Q: What surface does this nanobody cover on its target, a bacterial HD/PDEase domain-containing protein?

Target: MRNYGTNALTQALIQDMQRVFGDDRRRIDHALAVLEYANRIHAVEGGDADVVQAAAVLHDIGIQEAERKYGSSAGRYQEIEGPPIAEPILRARGLDEQRVAHVCRIIANHHSARGIDTPEFRILWDADALVNLGEVFQDGTGGDRTATINRIFKTETGRAIALSLYVGA

Starting nanobody: EVQLVESGGGLVQPGGSLTLSCAASGSSFIVEVMAWYRQAPGKKRELVAGINRNGRANYMDSVKGRFTISRDNAKNSVYLQMNSLRAEDTAVYYCAADIRGVPEWNEYWGQGTLVTVSS

In silico complex, binder last:
């Protein structure tokens, strides 16, 4: 049996995310894959586990609203629409105000990296990049992979995982 | 560089049909959402229809039942079948696409193609 997040808070947030996405299994699967990498990176890098796991589960929560309002899920629209959806979910699950604010800042900046550089943000950024690189690198552009990974990853652990997965030993 | 190239615009009589097409060119990216916008003279640009990677489509109210958006993910192409055209559909139509690379996830626009519905 898979264990996507070990505490009751994270399991409840997963259910909330599943309710928002509905039948959009691609988005649900993405969030769960990001959570798995985020937990692996967090185990080495440290940081607030509740913030890391909440951010991983909810980081794309604004995609459907962005598509509905703008006809676009470009990063800037996701960053606008995500926090207003995430905030009430987090508060309903009893996360304290400082953690709610931090998770919402991560979501508001998870494409741009503007104005935030906390350990929890770096973990979320790298976890998301690990999942997304698998899709983007499918076209066989392996020569650029090492340079791309070295440029974009923000933690040593995330970078090492990416090099192992997409460049090889 | 990612480039979007529209085609299929032209002059058509009321009640007629046109098919617009748009292709995204480039390498090493995923196209998440493709959309058509239009801008009539003196008006703001407005979303006509969008289609996400899952194939889910959305339409503005005034075109529902007349226009159909579709996409070919293998060709990174989007199409707008416009039926029962009306004078108020006259506009420059723009293709837009959400292009996801890593780390960049940007919205890209074509140059536009003119559709004129006139007797």
């Amino acid at each position: 049996m898979r264990n996507y997040g070990t505490n009751a808070l994270t399991q409840a947030l997963i259910q909330d995310m599943q309710r928002v996405f509905g039948d959009d299994r691609r988005r649900i699967d993405h969030a769960l894959a990001v959570l798995e990498y985020a937990n692996r990176i967090h185990a080495v890098e440290g940081g607030d586990a509740d913030v890391v796991q909440a951010a991983a589960v909810l980081h794309d929560i604004g995609i459907q609203e962005a598509e509905r309002k703008y006809g676009s899920s470009a990063g800037r629209y996701q960053e606008i629409e995500g926090p207003p959806i995430a905030e009430p979910i987090l508060r309903a699950r009893g996360l304290d105000e400082q953690r709610v604010a931090h998770v919402c800042r991560i979501i508001a900046n998870h494409h741009s990296a503007r104005g935030i550089d906390t350990p929890e943000f770096r973990i979320l950024w790298d976890a998301d990049a690990l999942v997304n690189l698998g899709e983007v690198f499918q076209d066989g552009t392996g020569g650029d992979r090492t340079a791309t990974i070295n440029r974009i990853f923000k933690t040593e652990t995330g970078r090492a995982i990416a090099l192992s997965l997409y460049v090889g030993a | 560089e990612v480039q979007l190239v529209e085609s299929g615009g032209g002059l058509v009589q009321p009640g007629g049909s046109l098919t617009l097409s748009c292709a995204a060119s480039g390498s090493s990216f995923i196209v998440e959402v493709m959309a058509w916008y239009r801008q009539a003279p003196g008006k703001k640009r407005e979303l006509v229809a969008g289609i996400n990677r899952n194939g889910r489509a959305n339409y503005m109210d005034s075109v529902k039942g007349r226009f159909t958006i579709s996409r070919d993910n293998a060709k990174n192409s989007v199409y707008l079948q416009m039926n029962s055209l009306r004078a108020e559909d006259t506009a420059v139509y723009y293709c837009a696409a959400d292009i996801r690379g890593v780390p960049e996830w940007n919205e890209y626009w074509g140059q536009g193609t003119l559709v004129t519905v006139s007797s």

A: It covers several helices and the target loop G71 to A74. The patch includes basic R26 and R27, acidic E67 and E135, and nonpolar L133, V136 and I152. Numbering is sequential along each chain, not an antibody scheme. All structures here are modelled, and binding effects are predicted from them rather than measured.

Q: What does the first trial, W105→T in the binder's CDR3, do?

A: It is computed to be strongly unfavorable. The tryptophan lies against target S73, A74, Q78 and H111, with a backbone hydrogen bond to G75. The much smaller threonine only grazes target R114, and the nanobody sits differently, suggesting that the ring anchors it.

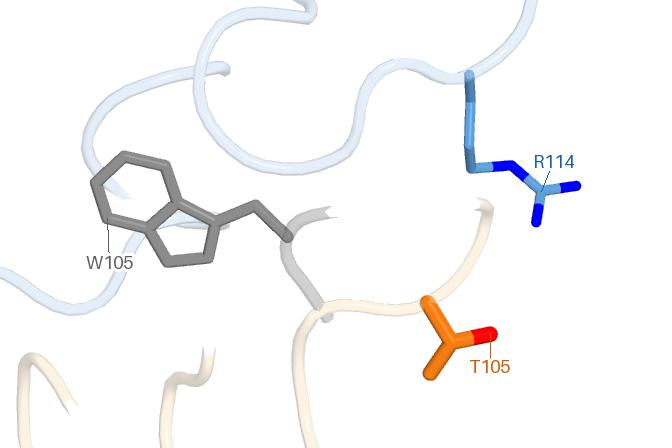
W105→T near target R114, with the old binder laid onto the new pose, the old side chain gray, the new one orange and target residues blue. Only one of the repeated predictions is pictured each time, with dashes for its possible hydrogen bonds; some don't hold up in repeat predictions, and the text doesn't count them.

Q: And D98→Y/W105→F, both in CDR3?

A: The pair is computed to be unfavorable. Binder D98 hydrogen-bonds to target S72, S73 and A74, whereas tyrosine merely rests against S72. Phenylalanine keeps only S73 of the tryptophan's partners. Either loss could be responsible.

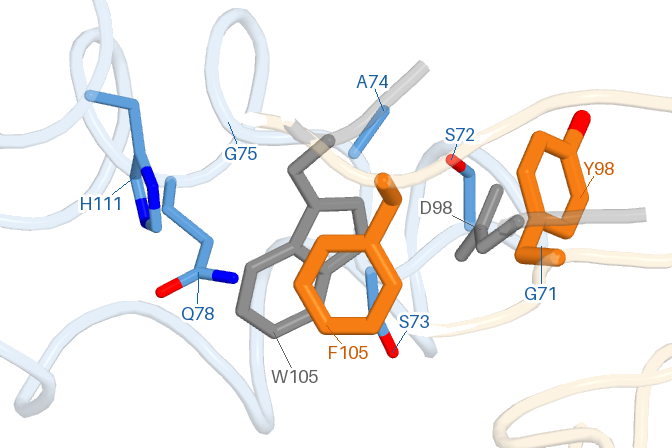
D98→Y/W105→F with target G71 to G75, Q78 and H111.

Q: What about S28→H/N52→H, in CDR1 and CDR2?

A: This is computed to be very unfavorable. Binder H28 reaches target V136, F137 and T141 to G143, where serine had little contact. But H52 loses the asparagine's hydrogen bond to target E67, and nearby binder residues lose contacts with D24, R26 and E67. That disruption may outweigh the additions.

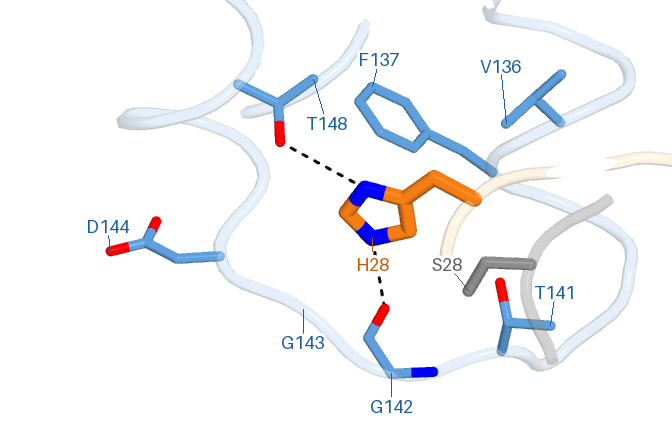
S28→H with target V136, F137 and T141 to D144.

Q: How does S28→G/V33→T fare in CDR1?

A: It is computed to be favorable and replaces the start as the best design so far. Binder V33 leaned on target E67; threonine, similar in shape but polar, hydrogen-bonds to E67 and S73 and touches S72. Glycine, like serine, only skims target V136 and T141. The trial does not separate the two substitutions.

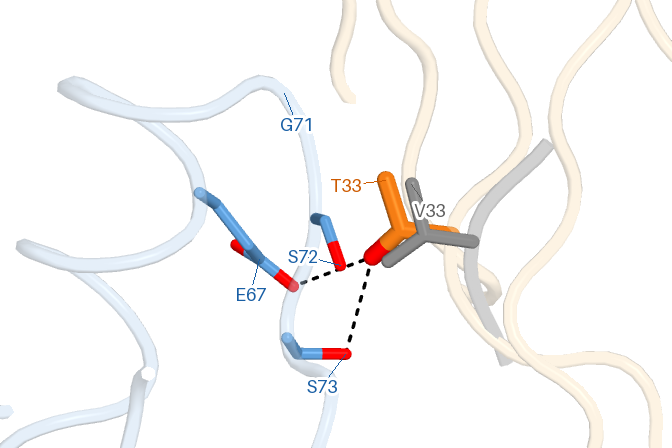
V33→T with target E67, G71, S72 and S73.

Q: On that design, what does P103→K do?

A: This CDR3 substitution is computed to be favorable and is carried forward. Proline rested against target W125. Lysine keeps that contact, reaches A129, forms a salt bridge with D128 and hydrogen-bonds to the H110 backbone, while its own backbone bonds to H111. A long aliphatic stem with a charged tip plausibly suits this partly nonpolar, partly acidic site.

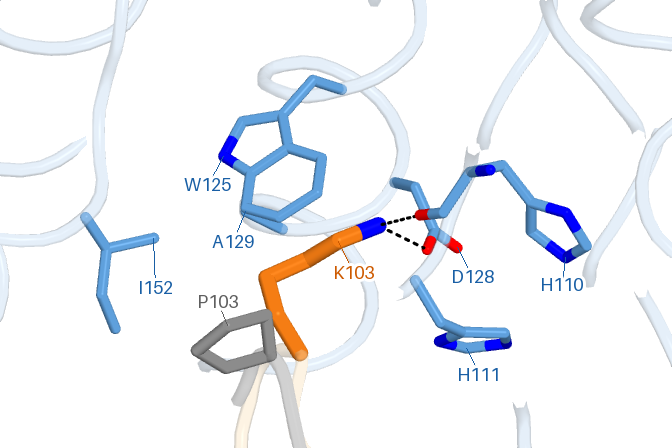
P103→K with target H110, H111, W125, D128 and A129.

Q: And T33→V/N54→G?

A: It is computed to be neutral and is not kept. Valine gives up the hydrogen bonds to target E67 and S73, and glycine in CDR2 gives up those to D24 and R26. The contacts do not explain this tolerance, which cautions against crediting T33 alone for the earlier gain.

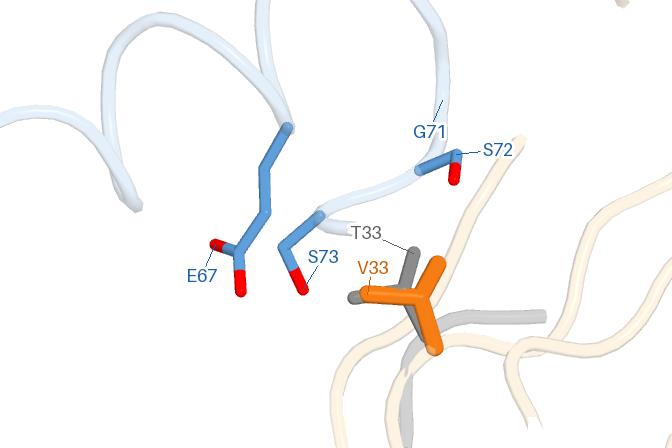
T33→V with target E67, G71, S72 and S73.

Q: What comes of F29→Y/E107→Q?

A: Together they are computed to be favorable, and both join the best design so far. In CDR1, tyrosine brushes target D139, where phenylalanine had no stable partner. In CDR3, glutamine trades a salt bridge with target R76 for faint contacts around Y70 to Y77. These changes offer no clear reason for the gain.

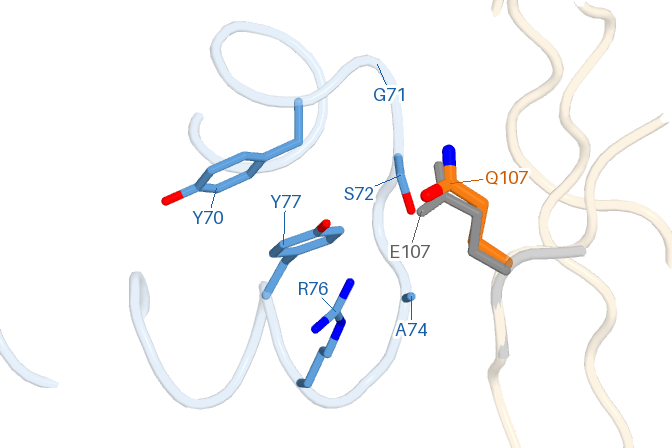
E107→Q with target Y70, S72, R76 and Y77.

Q: How about I30→K/E104→D?

A: That combination is computed to be unfavorable. In CDR1, lysine exchanges the isoleucine's packing against target E135 for a salt bridge with D139. In CDR3, aspartate loses the glutamate's bridge to target R151, perhaps because it is too short. Either could carry the cost.

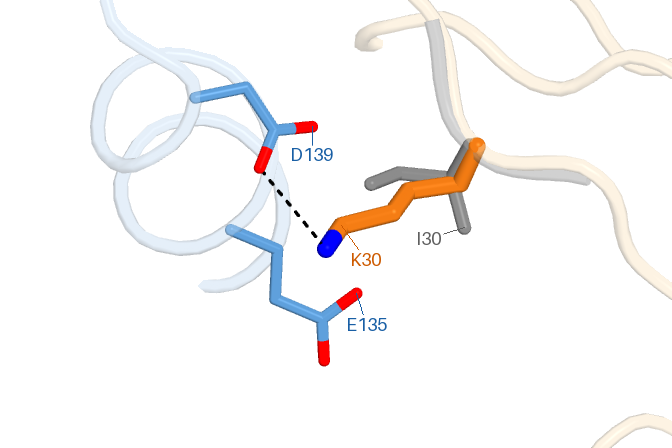
I30→K with target E135 and D139.

Q: What does N54→G do alone?

A: It is computed to make little difference, so asparagine stays. The hydrogen bonds to target D24 and R26 again disappear, suggesting that they contribute little overall.

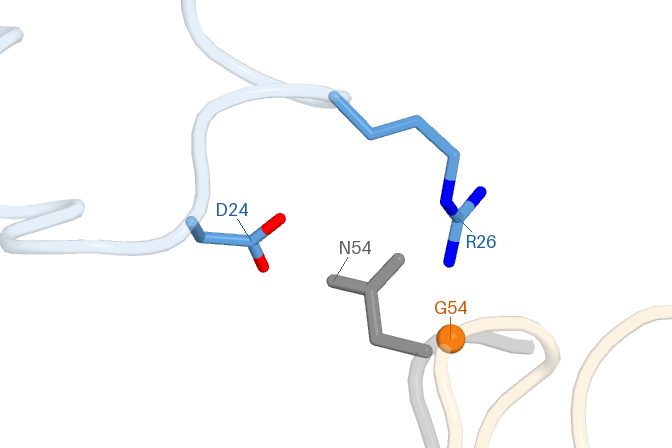
N54→G with target D24 and R26.

Q: And V102→L/Q107→D in CDR3?

A: The result is computed to be unfavorable. Binder V102 fits among target A129, L133, V136 and I152; leucine gains packing against N132 but loses A129 and I152. Aspartate restores a salt bridge to target R76, while binder E104 loses its own to R151. Leucine may fit less well, though its effect is not isolated.

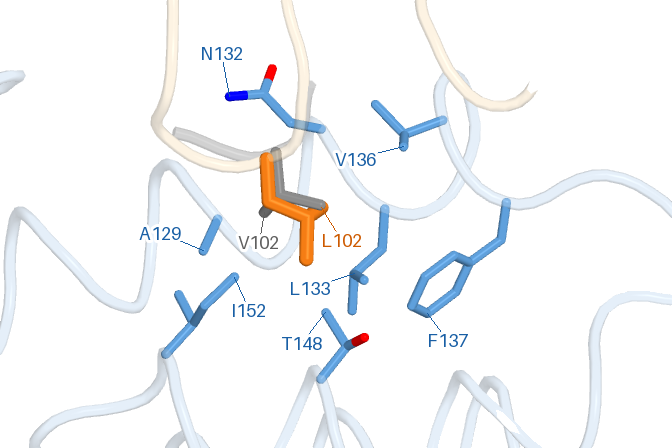
V102→L with target A129, N132, L133, V136 and I152.

Q: What happens with A35→T/N52→K?

A: It is computed to be unfavorable. Threonine in CDR1 hydrogen-bonds to the backbone of target G71, which alanine simply touched, and lysine turns the hydrogen bond with E67 into a salt bridge. However, binder T33 loses target S72 and S73, and binder N54 loses D24. The larger side chains may unsettle their neighbors.

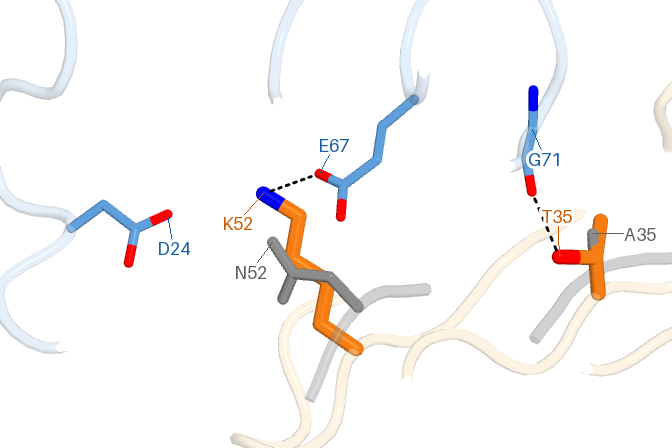
A35→T/N52→K with target D24, E67 and G71.

Q: What about R56→H in CDR2?

A: This is computed to be neutral and is not adopted. In the best design so far, arginine only grazes target Q64, and histidine finds no lasting partner, so little seems at stake.

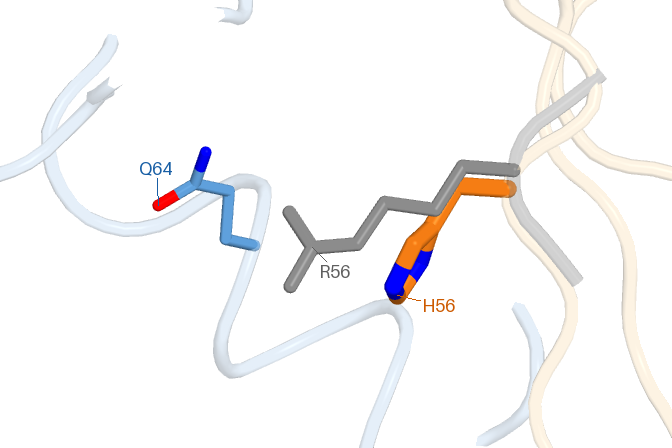
R56→H with target Q64.

Q: How does D98→T/W105→R turn out?

A: The pair is computed to be unfavorable. Threonine keeps a hydrogen bond to target S72 but loses those to S73. Arginine preserves many of the tryptophan's contacts, yet loses target Q78 and brings a positive charge near R27. Lost bonds and repulsion could both contribute.

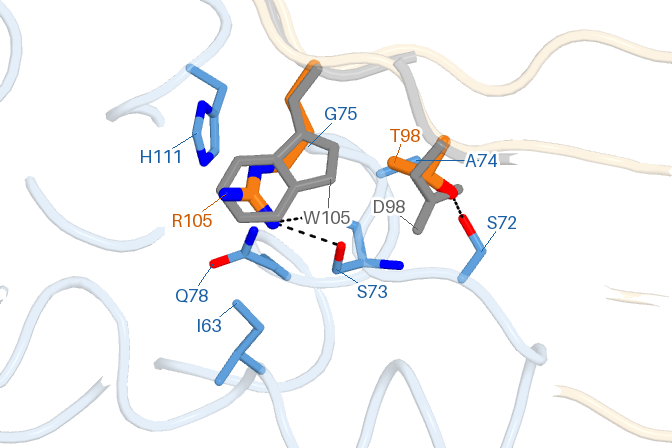
D98→T/W105→R with target S72 to G75, Q78 and H111.

Q: And T33→N/R53→D?

A: The effect is computed to be about even, and neither is kept. Binder R53 bridges to target E135 but lies against the like-charged R26; aspartate instead pairs with R26 and R27. Asparagine keeps the hydrogen bond to target S73 but loses the one to E67. Gains and losses may cancel.

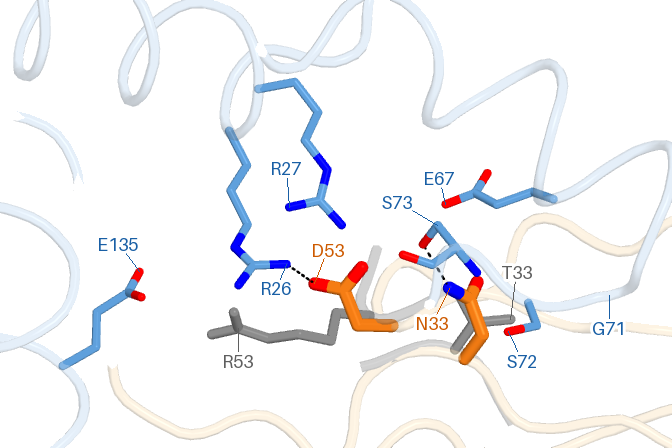
T33→N/R53→D with target R26, R27, E67, S73 and E135.

Q: What does I30→Y/D98→E do?

A: It is computed to be strongly unfavorable. Tyrosine retains contact with target E135 and adds V136, while glutamate keeps most of the aspartate's contacts but misses the S73 side chain. Binder T33 also loses its hold on target E67, S72 and S73. The longer acid may crowd this region, although tyrosine could share the blame.

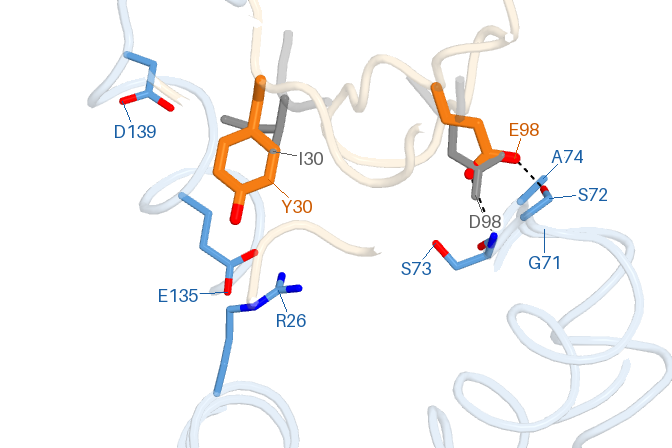
I30→Y/D98→E with target S72, S73, E135 and D139.

Q: How about R53→W/D98→T?

A: This trial is computed to be unfavorable. Tryptophan stays against target R26 but cannot form the salt bridge to E135. Threonine again loses the hydrogen bonds to target S73, and binder W105 loses its bond to that residue's backbone. A looser grip on the loop is one possible cause.

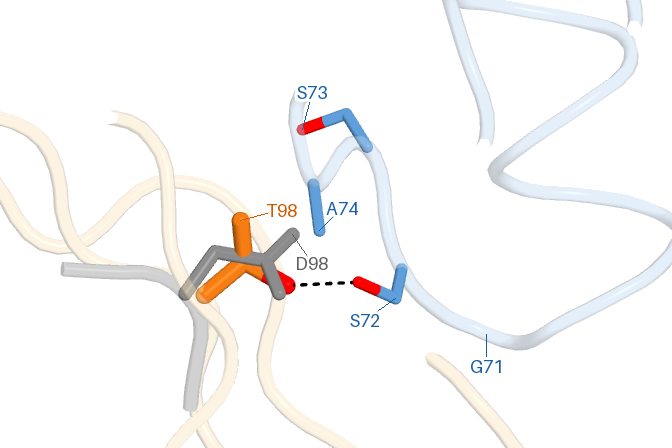
D98→T with target G71, S72, S73 and A74.

Q: And R53→Q?

A: It is computed to be neutral, so arginine remains. Glutamine gives up the salt bridge with target E135 but replaces the like-charge encounter at R26 with a hydrogen bond, plausibly an even trade.

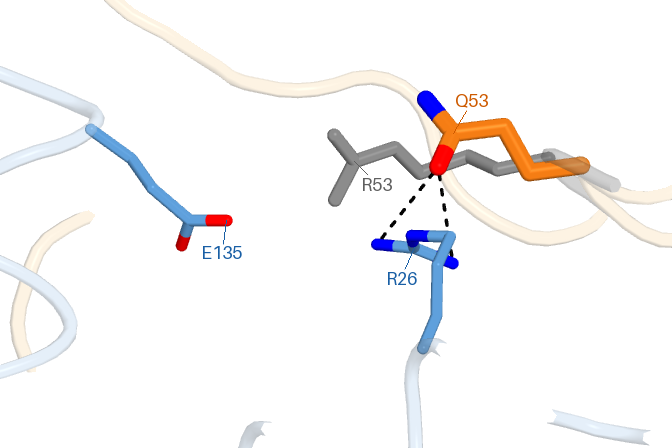
R53→Q with target R26 and E135.

Q: Which design is best overall?

A: The one carrying S28→G/F29→Y/V33→T/P103→K/E107→Q. It is computed to be far more favorable than the start, and its interface is predicted with confidence.

Final nanobody: EVQLVESGGGLVQPGGSLTLSCAASGSGYIVETMAWYRQAPGKKRELVAGINRNGRANYMDSVKGRFTISRDNAKNSVYLQMNSLRAEDTAVYYCAADIRGVKEWNQYWGQGTLVTVSS

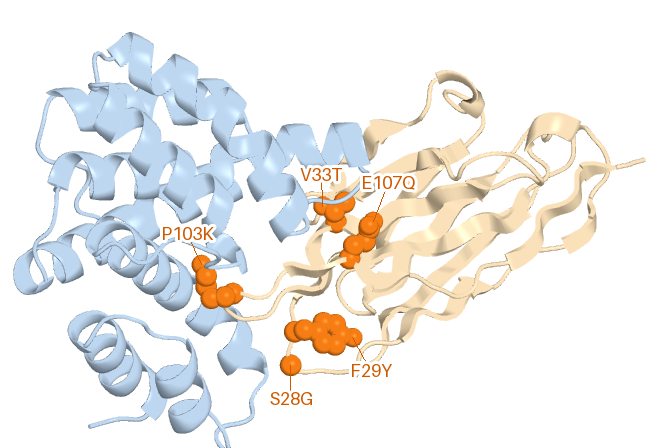
The final complex, with the target pale blue, the binder pale orange and side chains that differ from the start as orange spheres.

Q: So what does this target want from a binder?

A: The predictions favor a CDR3 that holds the target loop around S72 and S73 with a short hydrogen-bonding acid, D98, and a large aromatic, W105. The clearest gain is binder K103, reaching along target W125 to D128. They also favor keeping compact, nonpolar V102 against the target's hydrophobic patch, small, polar N52 beside target E67, and the binder's I30 and E104, although that evidence, as for D98, comes from paired substitutions.

Binder positions 33, 53, 54 and 56 tolerate some change. The predictions argue against shrinking W105, replacing D98 or enlarging N52, and against assuming that a new salt bridge helps when existing contacts are lost along with it.